Minibinder designs against a bacterial SCP orthologue domain-containing protein

The target was a bacterial SCP orthologue domain-containing protein from Actinomycetes.

Target sequence: MVGQYSSAPTHRAVPRHAGDNGEVKRIDPARGEAALRAALRDAEVPESHHDAVTHHNLLTAVRWTLGLLAERHPGHGVEVRVPPAGAVQVLEGPAHRRGTPPNVVETTPGTWIALAAGRLSWDDALHRGLVAASGIRADLSGCLPVVTLEEAE

Starting minibinder: MSAEIESLIEEILEPGGSDVPYFMRKKGVSEEPIRAFRRYMRYVRRKLDEAASSFEDPEELFRFVERLVREGAGEEPVREGIKYFLEILRALR

Folding the sequences together gives this model.
């Protein structure tokens, strides 16, 4: 039964998209949640003013939530890119074929954590130009939010 | 804590380097100090691998990594990267 719950079989046997789900991060949920809370507290601070710890927490939060997205919506239909933190493939559907437009969502770490936490709607992000969605299937509205954070007492 | 420390080192050592190396580039640090820092972190990774079964307590791993990294802090080309790594490492505690 090895690998029956894994979202990604052996990557070595499929040379294309080596990084599609090869960065499935096993971030402890408590650590991931703490990083997300910290990153959202600093969301109003421009990234150019982040210190090293803020930068680290932001990337941890992005990686954790991208991992959750891929786990919950496995597939190779849409690539979600959040440089420099990482990228995942999600949603069922045909993988990108040469000669056709890929289905890609690209955004920044700050925008991504806002979407993932439900602080920003998918439609609003598109309207404001905060995400670049290309391809007819590049629609994450059914996958968001990824995490609902409990309010602290 | 052990998994977070190991993950941070792995990210630093990825091709091109993420986390600390990316942050350093964003602040305008040239590639030579970044490469020097990443070389030192490969040494740290090797020492961790040699000690792999010695740590029963995450605090022991933290102290081991902190000590090795501080030993490099006097080296001019690695000093800035070491500083940022230590800031993050101590925040993970």
């Amino acid at each position: 039964m090895v690998g029956q719950y894994s979202s990604a079989p052996t990557h070595r046997a499929v040379p294309r998209h080596a990084g599609d789900n090869g960065e499935v991060k096993r971030i402890d949920p408590a650590r991931g949640e703490a990083a997300l809370r910290a990153a959202l507290r600093d969301a109003e601070v421009p990234e150019s003013h982040h210190d090293a710890v803020t930068h680290h927490n932001l990337l941890t939060a992005v990686r954790w939530t991208l991992g959750l997205l891929a786990e919950r919506h496995p597939g190779h239909g849409v690539e979600v890119r959040v440089p420099p933190a990482g990228a995942v493939q999600v949603l069922e559907g045909p993988a990108h074929r040469r000669g056709t437009p890929p289905n890609v969502v690209e955004t920044t770490p700050g925008t991504w954590i806002a979407l993932a936490a439900g602080r920003l709607s998918w439609d609003d992000a598109l309207h404001r130009g905060l995400v670049a969605a290309s391809g007819i299937r590049a629609d994450l509205s059914g996958c968001l939010p990824v995490v609902t954070l409990e309010e602290a007492e | 804590m052990s998994a977070e420390i190991e993950s941070l080192i792995e990210e630093i050592l990825e091709p091109g380097g993420s986390d600390v190396p990316y942050f350093m580039r964003k602040k305008g640090v040239s590639e030579e100090p970044i490469r020097a820092f990443r070389r030192y972190m490969r040494y740290v990774r090797r020492k961790l691998d040699e000690a792999a079964s010695s740590f029963e307590d995450p605090e022991e791993l933290f102290r081991f990594v902190e000590r090795l990294v501080r030993e490099g802090a006097g080296e001019e080309p690695v000093r800035e990267g070491i500083k940022y790594f230590l800031e993050i490492l101590r925040a993970l505690r």

All structures and binding outcomes here were computed, and none was measured by experiment.

1. The swaps E14->A, in a binder loop, and A91->S, in helix 5, together gave a better predicted binder than the start. Position 14 had no lasting contact with the target as either residue, while S91 lay against target V53 just as the alanine had. The contacts did not explain the gain, and neither swap could be credited alone. This design became the reference, the one on which further swaps were made and judged.

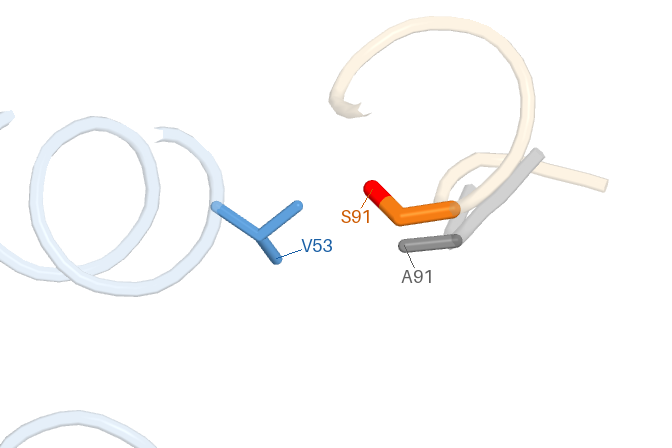
The A91->S swap beside target V53, with the old side chain in gray, the new one in orange and the target residue in blue. Throughout, dashed lines are the polar contacts of just the one model drawn; some don't hold up in repeat predictions, and the text doesn't count them.

2. I88->Q, in helix 5, was strongly disfavored by the calculation. The isoleucine had rested on A52 and H56 in a target helix, and with glutamine the binder could not be placed reliably. A polar amide was probably a poor substitute for a branched hydrocarbon against a methyl group and a histidine ring. I88 was kept.

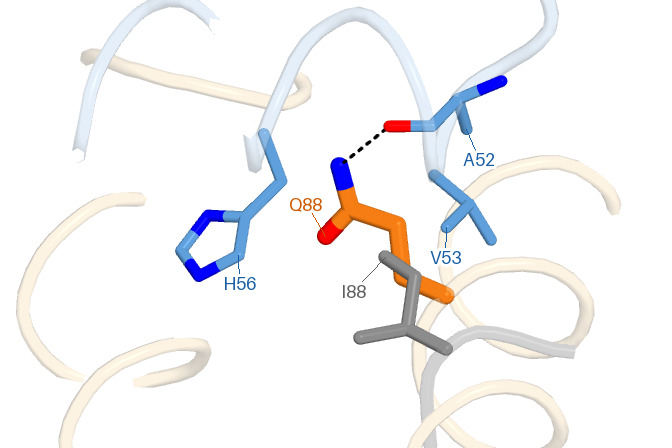
The I88->Q swap with target A52, V53 and H56.

3. E10->F, in helix 1, ranked far worse than the reference. The glutamate had formed a salt bridge with K25 in a target loop, and the variant had no dependable docked position. Phenylalanine offered the lysine no counter-charge, which was a likely cause, although its bulk may also have mattered. The swap was dropped.

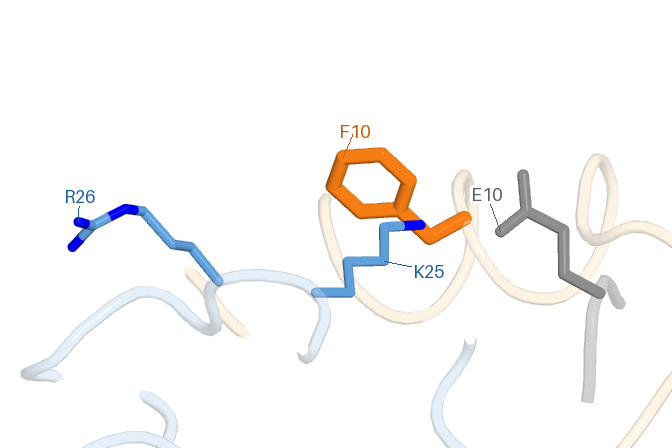
E10->F near target K25 and R26, with the variant laid onto the earlier design's pose.

4. D19->L, in the loop before helix 2, was predicted to impair binding severely. The aspartate had made a backbone hydrogen bond to target H55, and had both hydrogen-bonded to and leaned against target H56. With leucine, the arrangement of the complex became uncertain. Leucine has a similar branching pattern but no polar tip, suggesting that shape alone was insufficient here. D19 stayed.

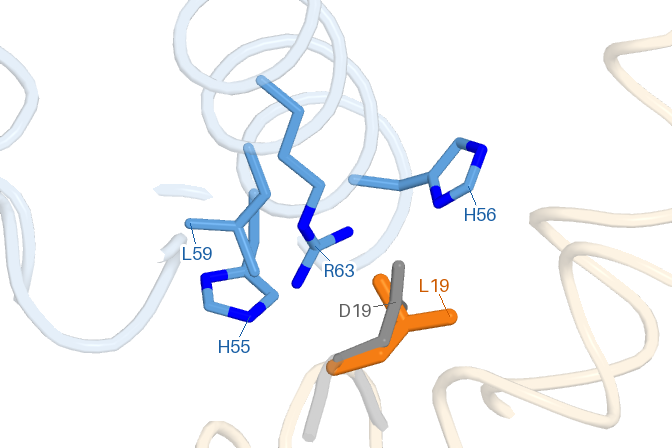
D19->L among target H55, H56, L59 and R63, with the variant superposed on the earlier pose.

5. Combining F23->L in helix 2 with L92->R in helix 5 produced a much poorer predicted binder, with no trustworthy placement on the target. The F23 ring had covered target D51, A52 and H55, whereas L92 had only grazed target R31 and H56. Loss of the broad aromatic surface seemed the likelier cause, but an arginine near target R31 could also have been repelled. Neither swap was kept.

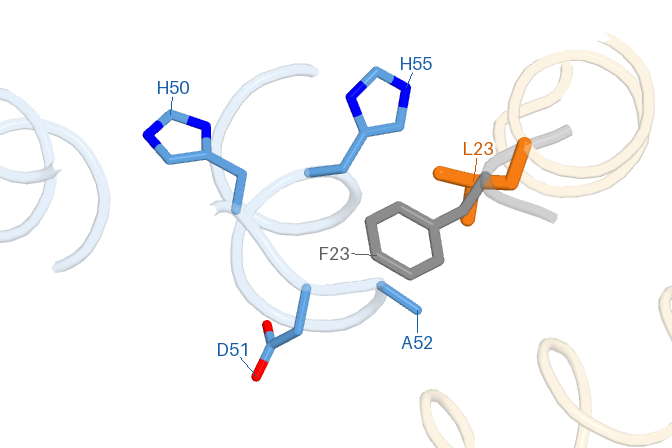
The F23->L swap with target H50, D51, A52 and H55.

6. The loop swap D19->T ranked far below the reference and was discarded. The calculation found no convincing complex to replace the one in which aspartate engaged target H55 and H56. Threonine can form hydrogen bonds, so polarity alone did not appear to be enough. The site may have needed the charge or the reach of the carboxylate.

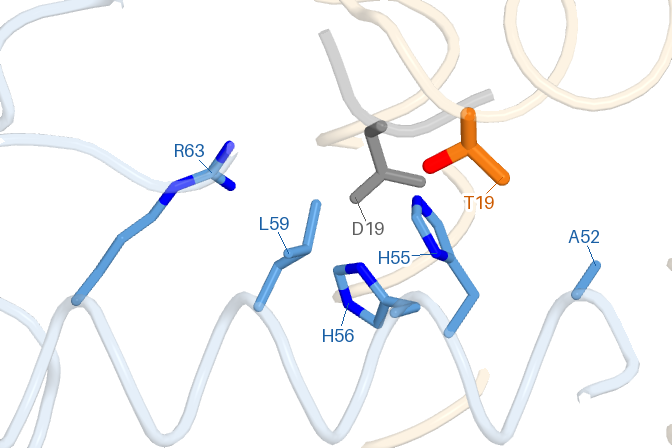
The D19->T swap with target A52, H55, H56, L59 and R63.

7. S91->V, in helix 5, was computed to be unfavorable. Both serine and valine sat against target V53, so the contacts gave no clear reason. Pairing two valines might have been expected to add hydrophobic packing, but the result suggested that a compact side chain fitted better, or that the helix disliked a beta-branched residue. The reference retained S91.

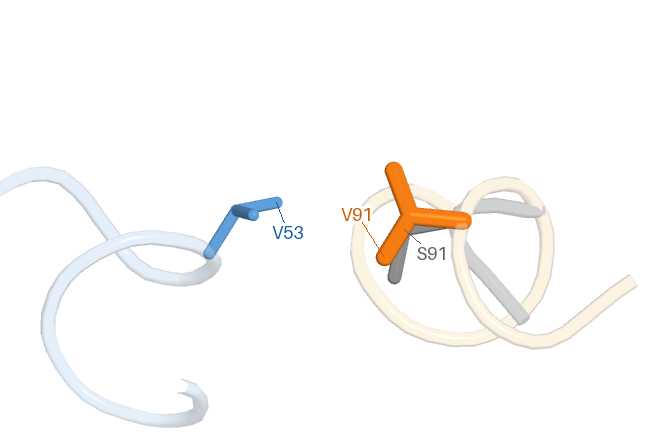
S91->V beside target V53, with the old binder laid onto the new pose.

8. The design carrying E4->L in helix 1 and E87->K in helix 5 was heavily disfavored by the calculation. L4 lay against target R31 as the glutamate had. E87 had brushed target A52 and V53, and K87 brushed only V53. These small contact changes did not account for so large a drop. Removing an acid beside an arginine, or making the binder more positive overall, might have done so. Both swaps were set aside.

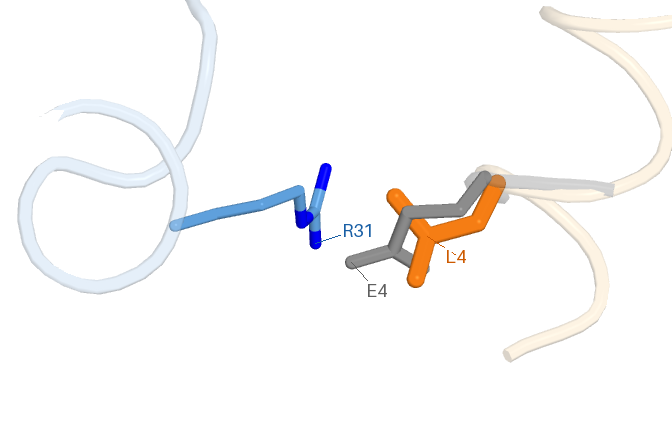
E4->L beside target R31, with the old binder superposed on the new pose.

9. D19->V, in the loop, gave a far poorer predicted binder and was not adopted. Valine had no side-chain group able to hydrogen-bond to target H56, and the model settled on no reliable binding geometry. Leucine, threonine and valine had now all fared alike, which pointed to the carboxylate they lacked as the important feature.

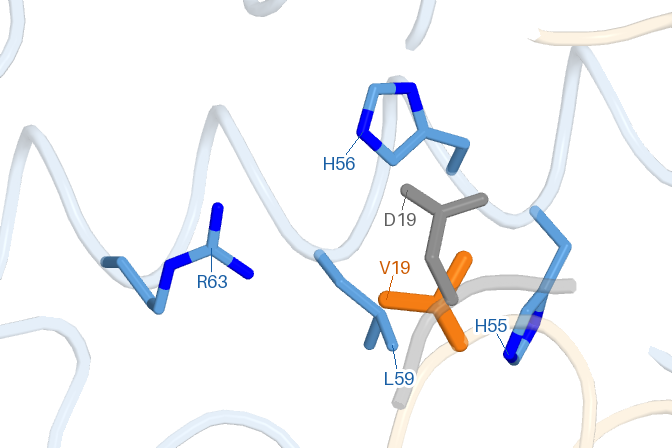
The D19->V swap with target H55, H56, L59 and R63.

10. R46->E, in helix 3, was predicted to improve binding greatly. Neither the arginine nor the glutamate made a persistent contact with the target, so no direct interaction explained the gain. A more negative binder may have better suited a site containing target K25, R31 and R63, or the swap may have steadied the binder's own fold. This design became the reference, carrying A14, E46 and S91.

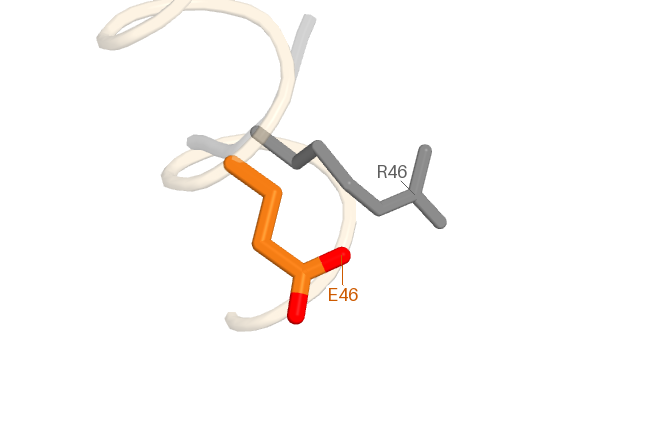
The R46->E swap, with no target residue close enough to be drawn.

11. F23->P, in helix 2, was computed to be highly unfavorable. In the reference, the ring had spread across target H50, D51, A52 and H55, and the proline variant could not be docked with confidence. Proline lacks both that flat surface and the backbone NH used in helical hydrogen bonding, so it may have disturbed the helix as well as the packing. F23 remained.

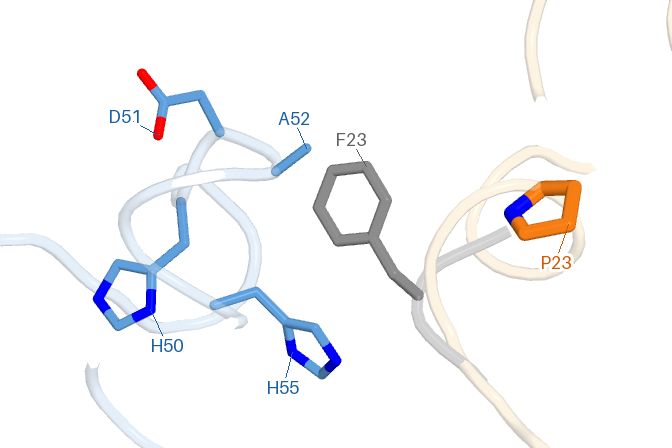
F23->P near target H50, D51, A52 and H55, with the variant laid onto the earlier pose.

12. Y22->S, in helix 2, ranked better than the reference. The tyrosine had pressed against target H55 and P84. Serine kept the contact with P84 and formed a hydrogen bond to H55, while the binder shifted on the target. A short side chain presumably put its hydroxyl within reach of the histidine and left room for the new seating. This design became the reference.

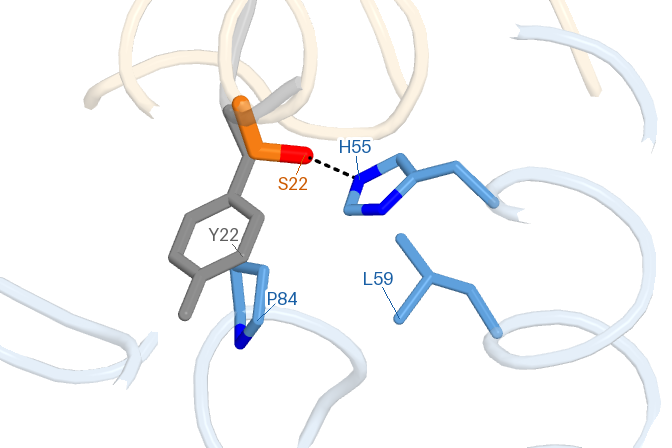
Y22->S with target H55, L59 and P84, with the old binder laid onto the new pose.

13. With E11->Y in helix 1, the design was a much poorer predicted binder. The glutamate had lain along target R63 and formed a salt bridge with it, and the tyrosine variant had no well-defined placement. An aromatic ring can stack against arginine, but here it apparently could not stand in for the negative charge. E11 was retained.

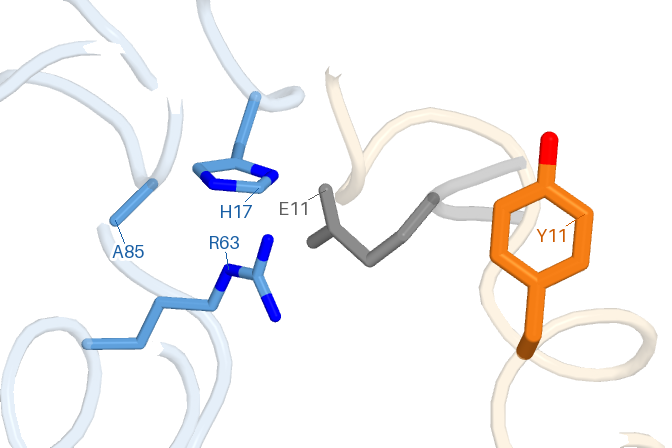
E11->Y near target H17, R63 and A85, with the variant superposed on the earlier pose.

14. The helix 2 swaps F23->A and K27->H together ranked far worse and left the binder's position unresolved. F23 had been seated on target D51, A52 and H55, while K27 had only skimmed target S48 and H50. Cutting the ring back to a methyl group was the more plausible cause, in line with designs 5 and 11, although the effects were not separated. The reference was unchanged.

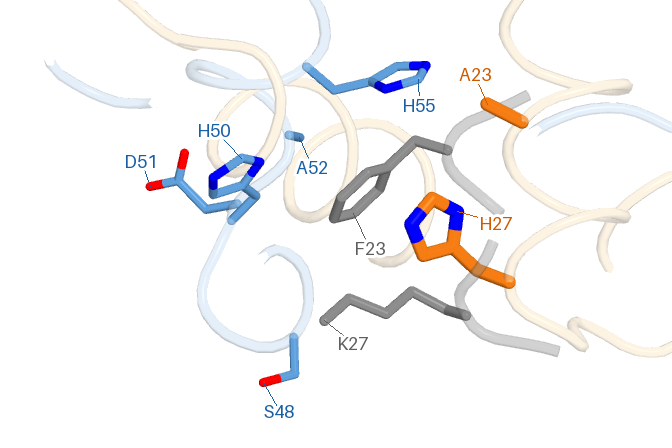
F23->A and K27->H near target S48, H50, D51, A52 and H55, with the variant laid onto the earlier pose.

15. K26->M in helix 2, paired with E87->R in helix 5, ranked about level with the reference. The lysine's salt bridge to target E47 gave way to methionine packing on the same residue. Position 87 stayed marginal, losing its faint contact with target A52 but still brushing V53. Binder K27 gained hydrogen bonds to the backbone of target S48 and H50, which may have offset the lost ion pair. Neither swap was carried forward.

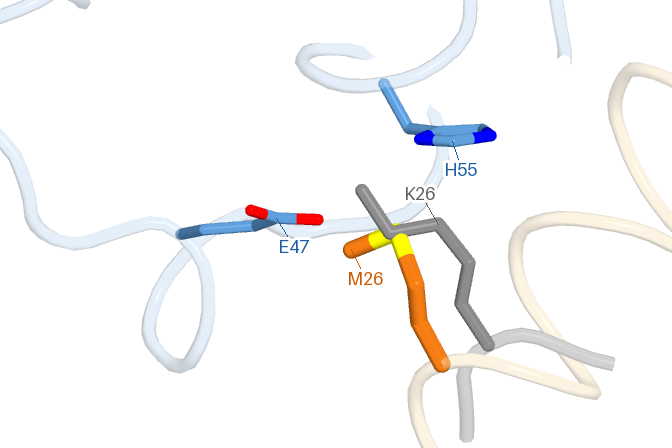
The K26->M swap with target E47 and H55.

16. P15->Y, in the loop after helix 1, and Y84->L, in helix 5, were jointly disfavored by the calculation. Y15 reached target H56 where proline had made no stable contact, but L84 only grazed target A52, on which the tyrosine had rested. The binder also moved. Its E11 gave up packing and a salt bridge with target R63 for a salt bridge with target R31, and its E4 came away from R31. Binder D19 gained contact with target L59, and binder K27 hydrogen-bonded to the backbone of target S48. The new contacts apparently did not repay the losses, and both swaps were dropped.

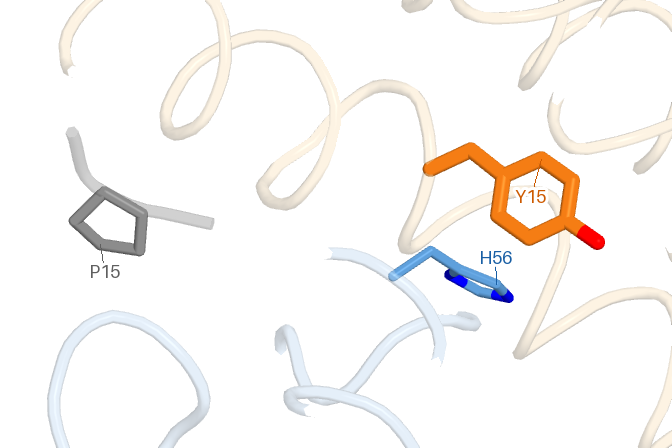
P15->Y beside target H56, with the old binder superposed on the new pose.

17. S18->I, in the loop before helix 2, was predicted to impair binding sharply. The serine had hydrogen-bonded to the backbone of target P84, and no credible complex emerged with isoleucine. A bulky, branched side chain without a hydroxyl probably removed that bond and may have crowded the loop. S18 was kept.

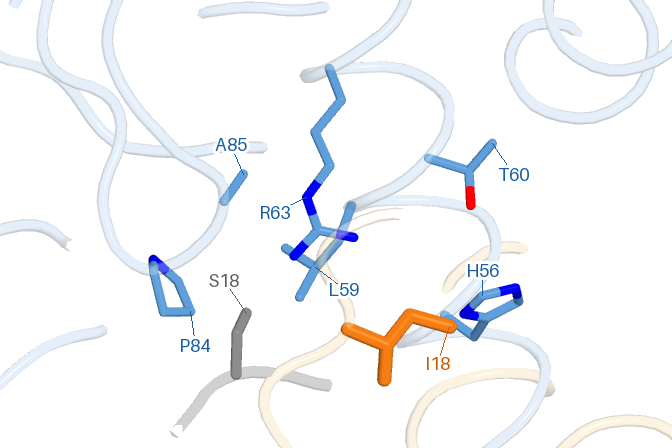
S18->I near target H56, L59, T60, R63, P84 and A85, with the variant laid onto the earlier pose.

18. S22->Y in helix 2, together with S91->E in helix 5, ranked worse and was not retained. The restored tyrosine lay on target H55 and P84 without serine's hydrogen bond to H55, and E91 still met target V53. The binder shifted, and its K27 gained hydrogen bonds to the backbone of target S48 and H50. Design 12 had already favored serine at position 22, so the reversal could have explained the drop, leaving the effect of E91 unclear.

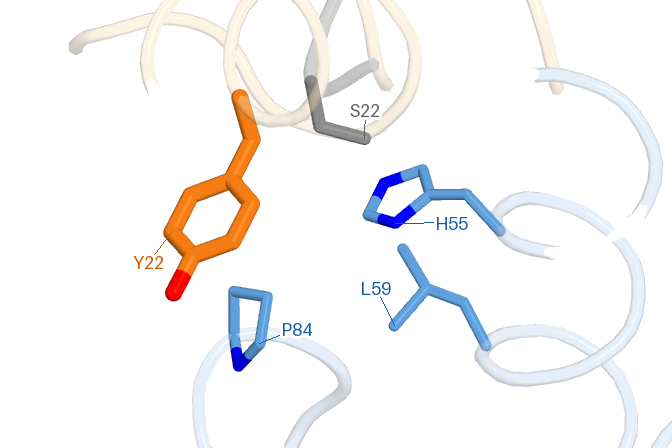
The S22->Y swap with target H55, L59 and P84.

The best design overall was design 12, which carried E14->A, Y22->S, R46->E and A91->S. It ranked far better than the start, and its interface was predicted with confidence.

Final sequence: MSAEIESLIEEILAPGGSDVPSFMRKKGVSEEPIRAFRRYMRYVREKLDEAASSFEDPEELFRFVERLVREGAGEEPVREGIKYFLEILRSLR

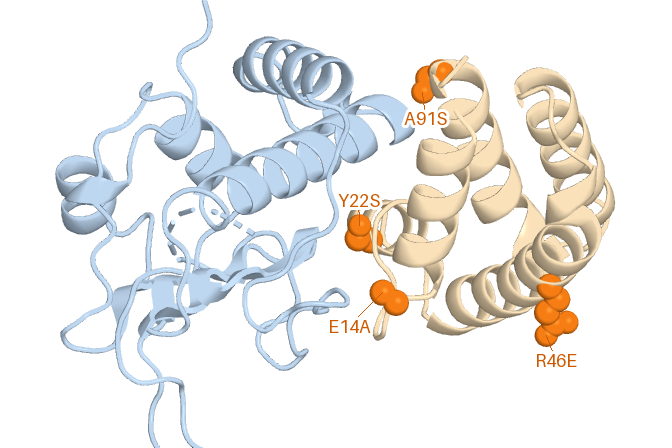
The whole final complex, with the target in pale blue, the binder in pale orange and the side chains that differ from the start as orange spheres.

For this target, the predictions favored nonpolar packing on the helical stretch from target A52 to H56. An aromatic ring at binder position 23 covered target D51, A52 and H55, and a branched hydrophobic residue at 88 met target A52, V53 and H56. Binder Y84 added contact with target A52, although it was never changed alone. At position 91, beside target V53, serine was preferred to valine.

Next to this patch, the predictions favored short polar side chains. Binder S18 hydrogen-bonded to the backbone of target P84, and binder S22 to target H55. Binder D19 hydrogen-bonded to target H56 and, in the final complex, formed a salt bridge with target R63. Acids were also favored in helix 1, where E10 paired with target K25 and E11 with target R63. Support for binder E4, beside target R31, came only from paired swaps, while binder K26's salt bridge to target E47 appeared replaceable in the combination tried. Away from the interface, glutamate was strongly preferred to arginine at binder position 46.

The changes to avoid, by these predictions, were replacing the acids at binder positions 10, 11 and 19 with uncharged residues, putting bulky side chains at 18 or 22, removing the ring at 23, and making 88 polar.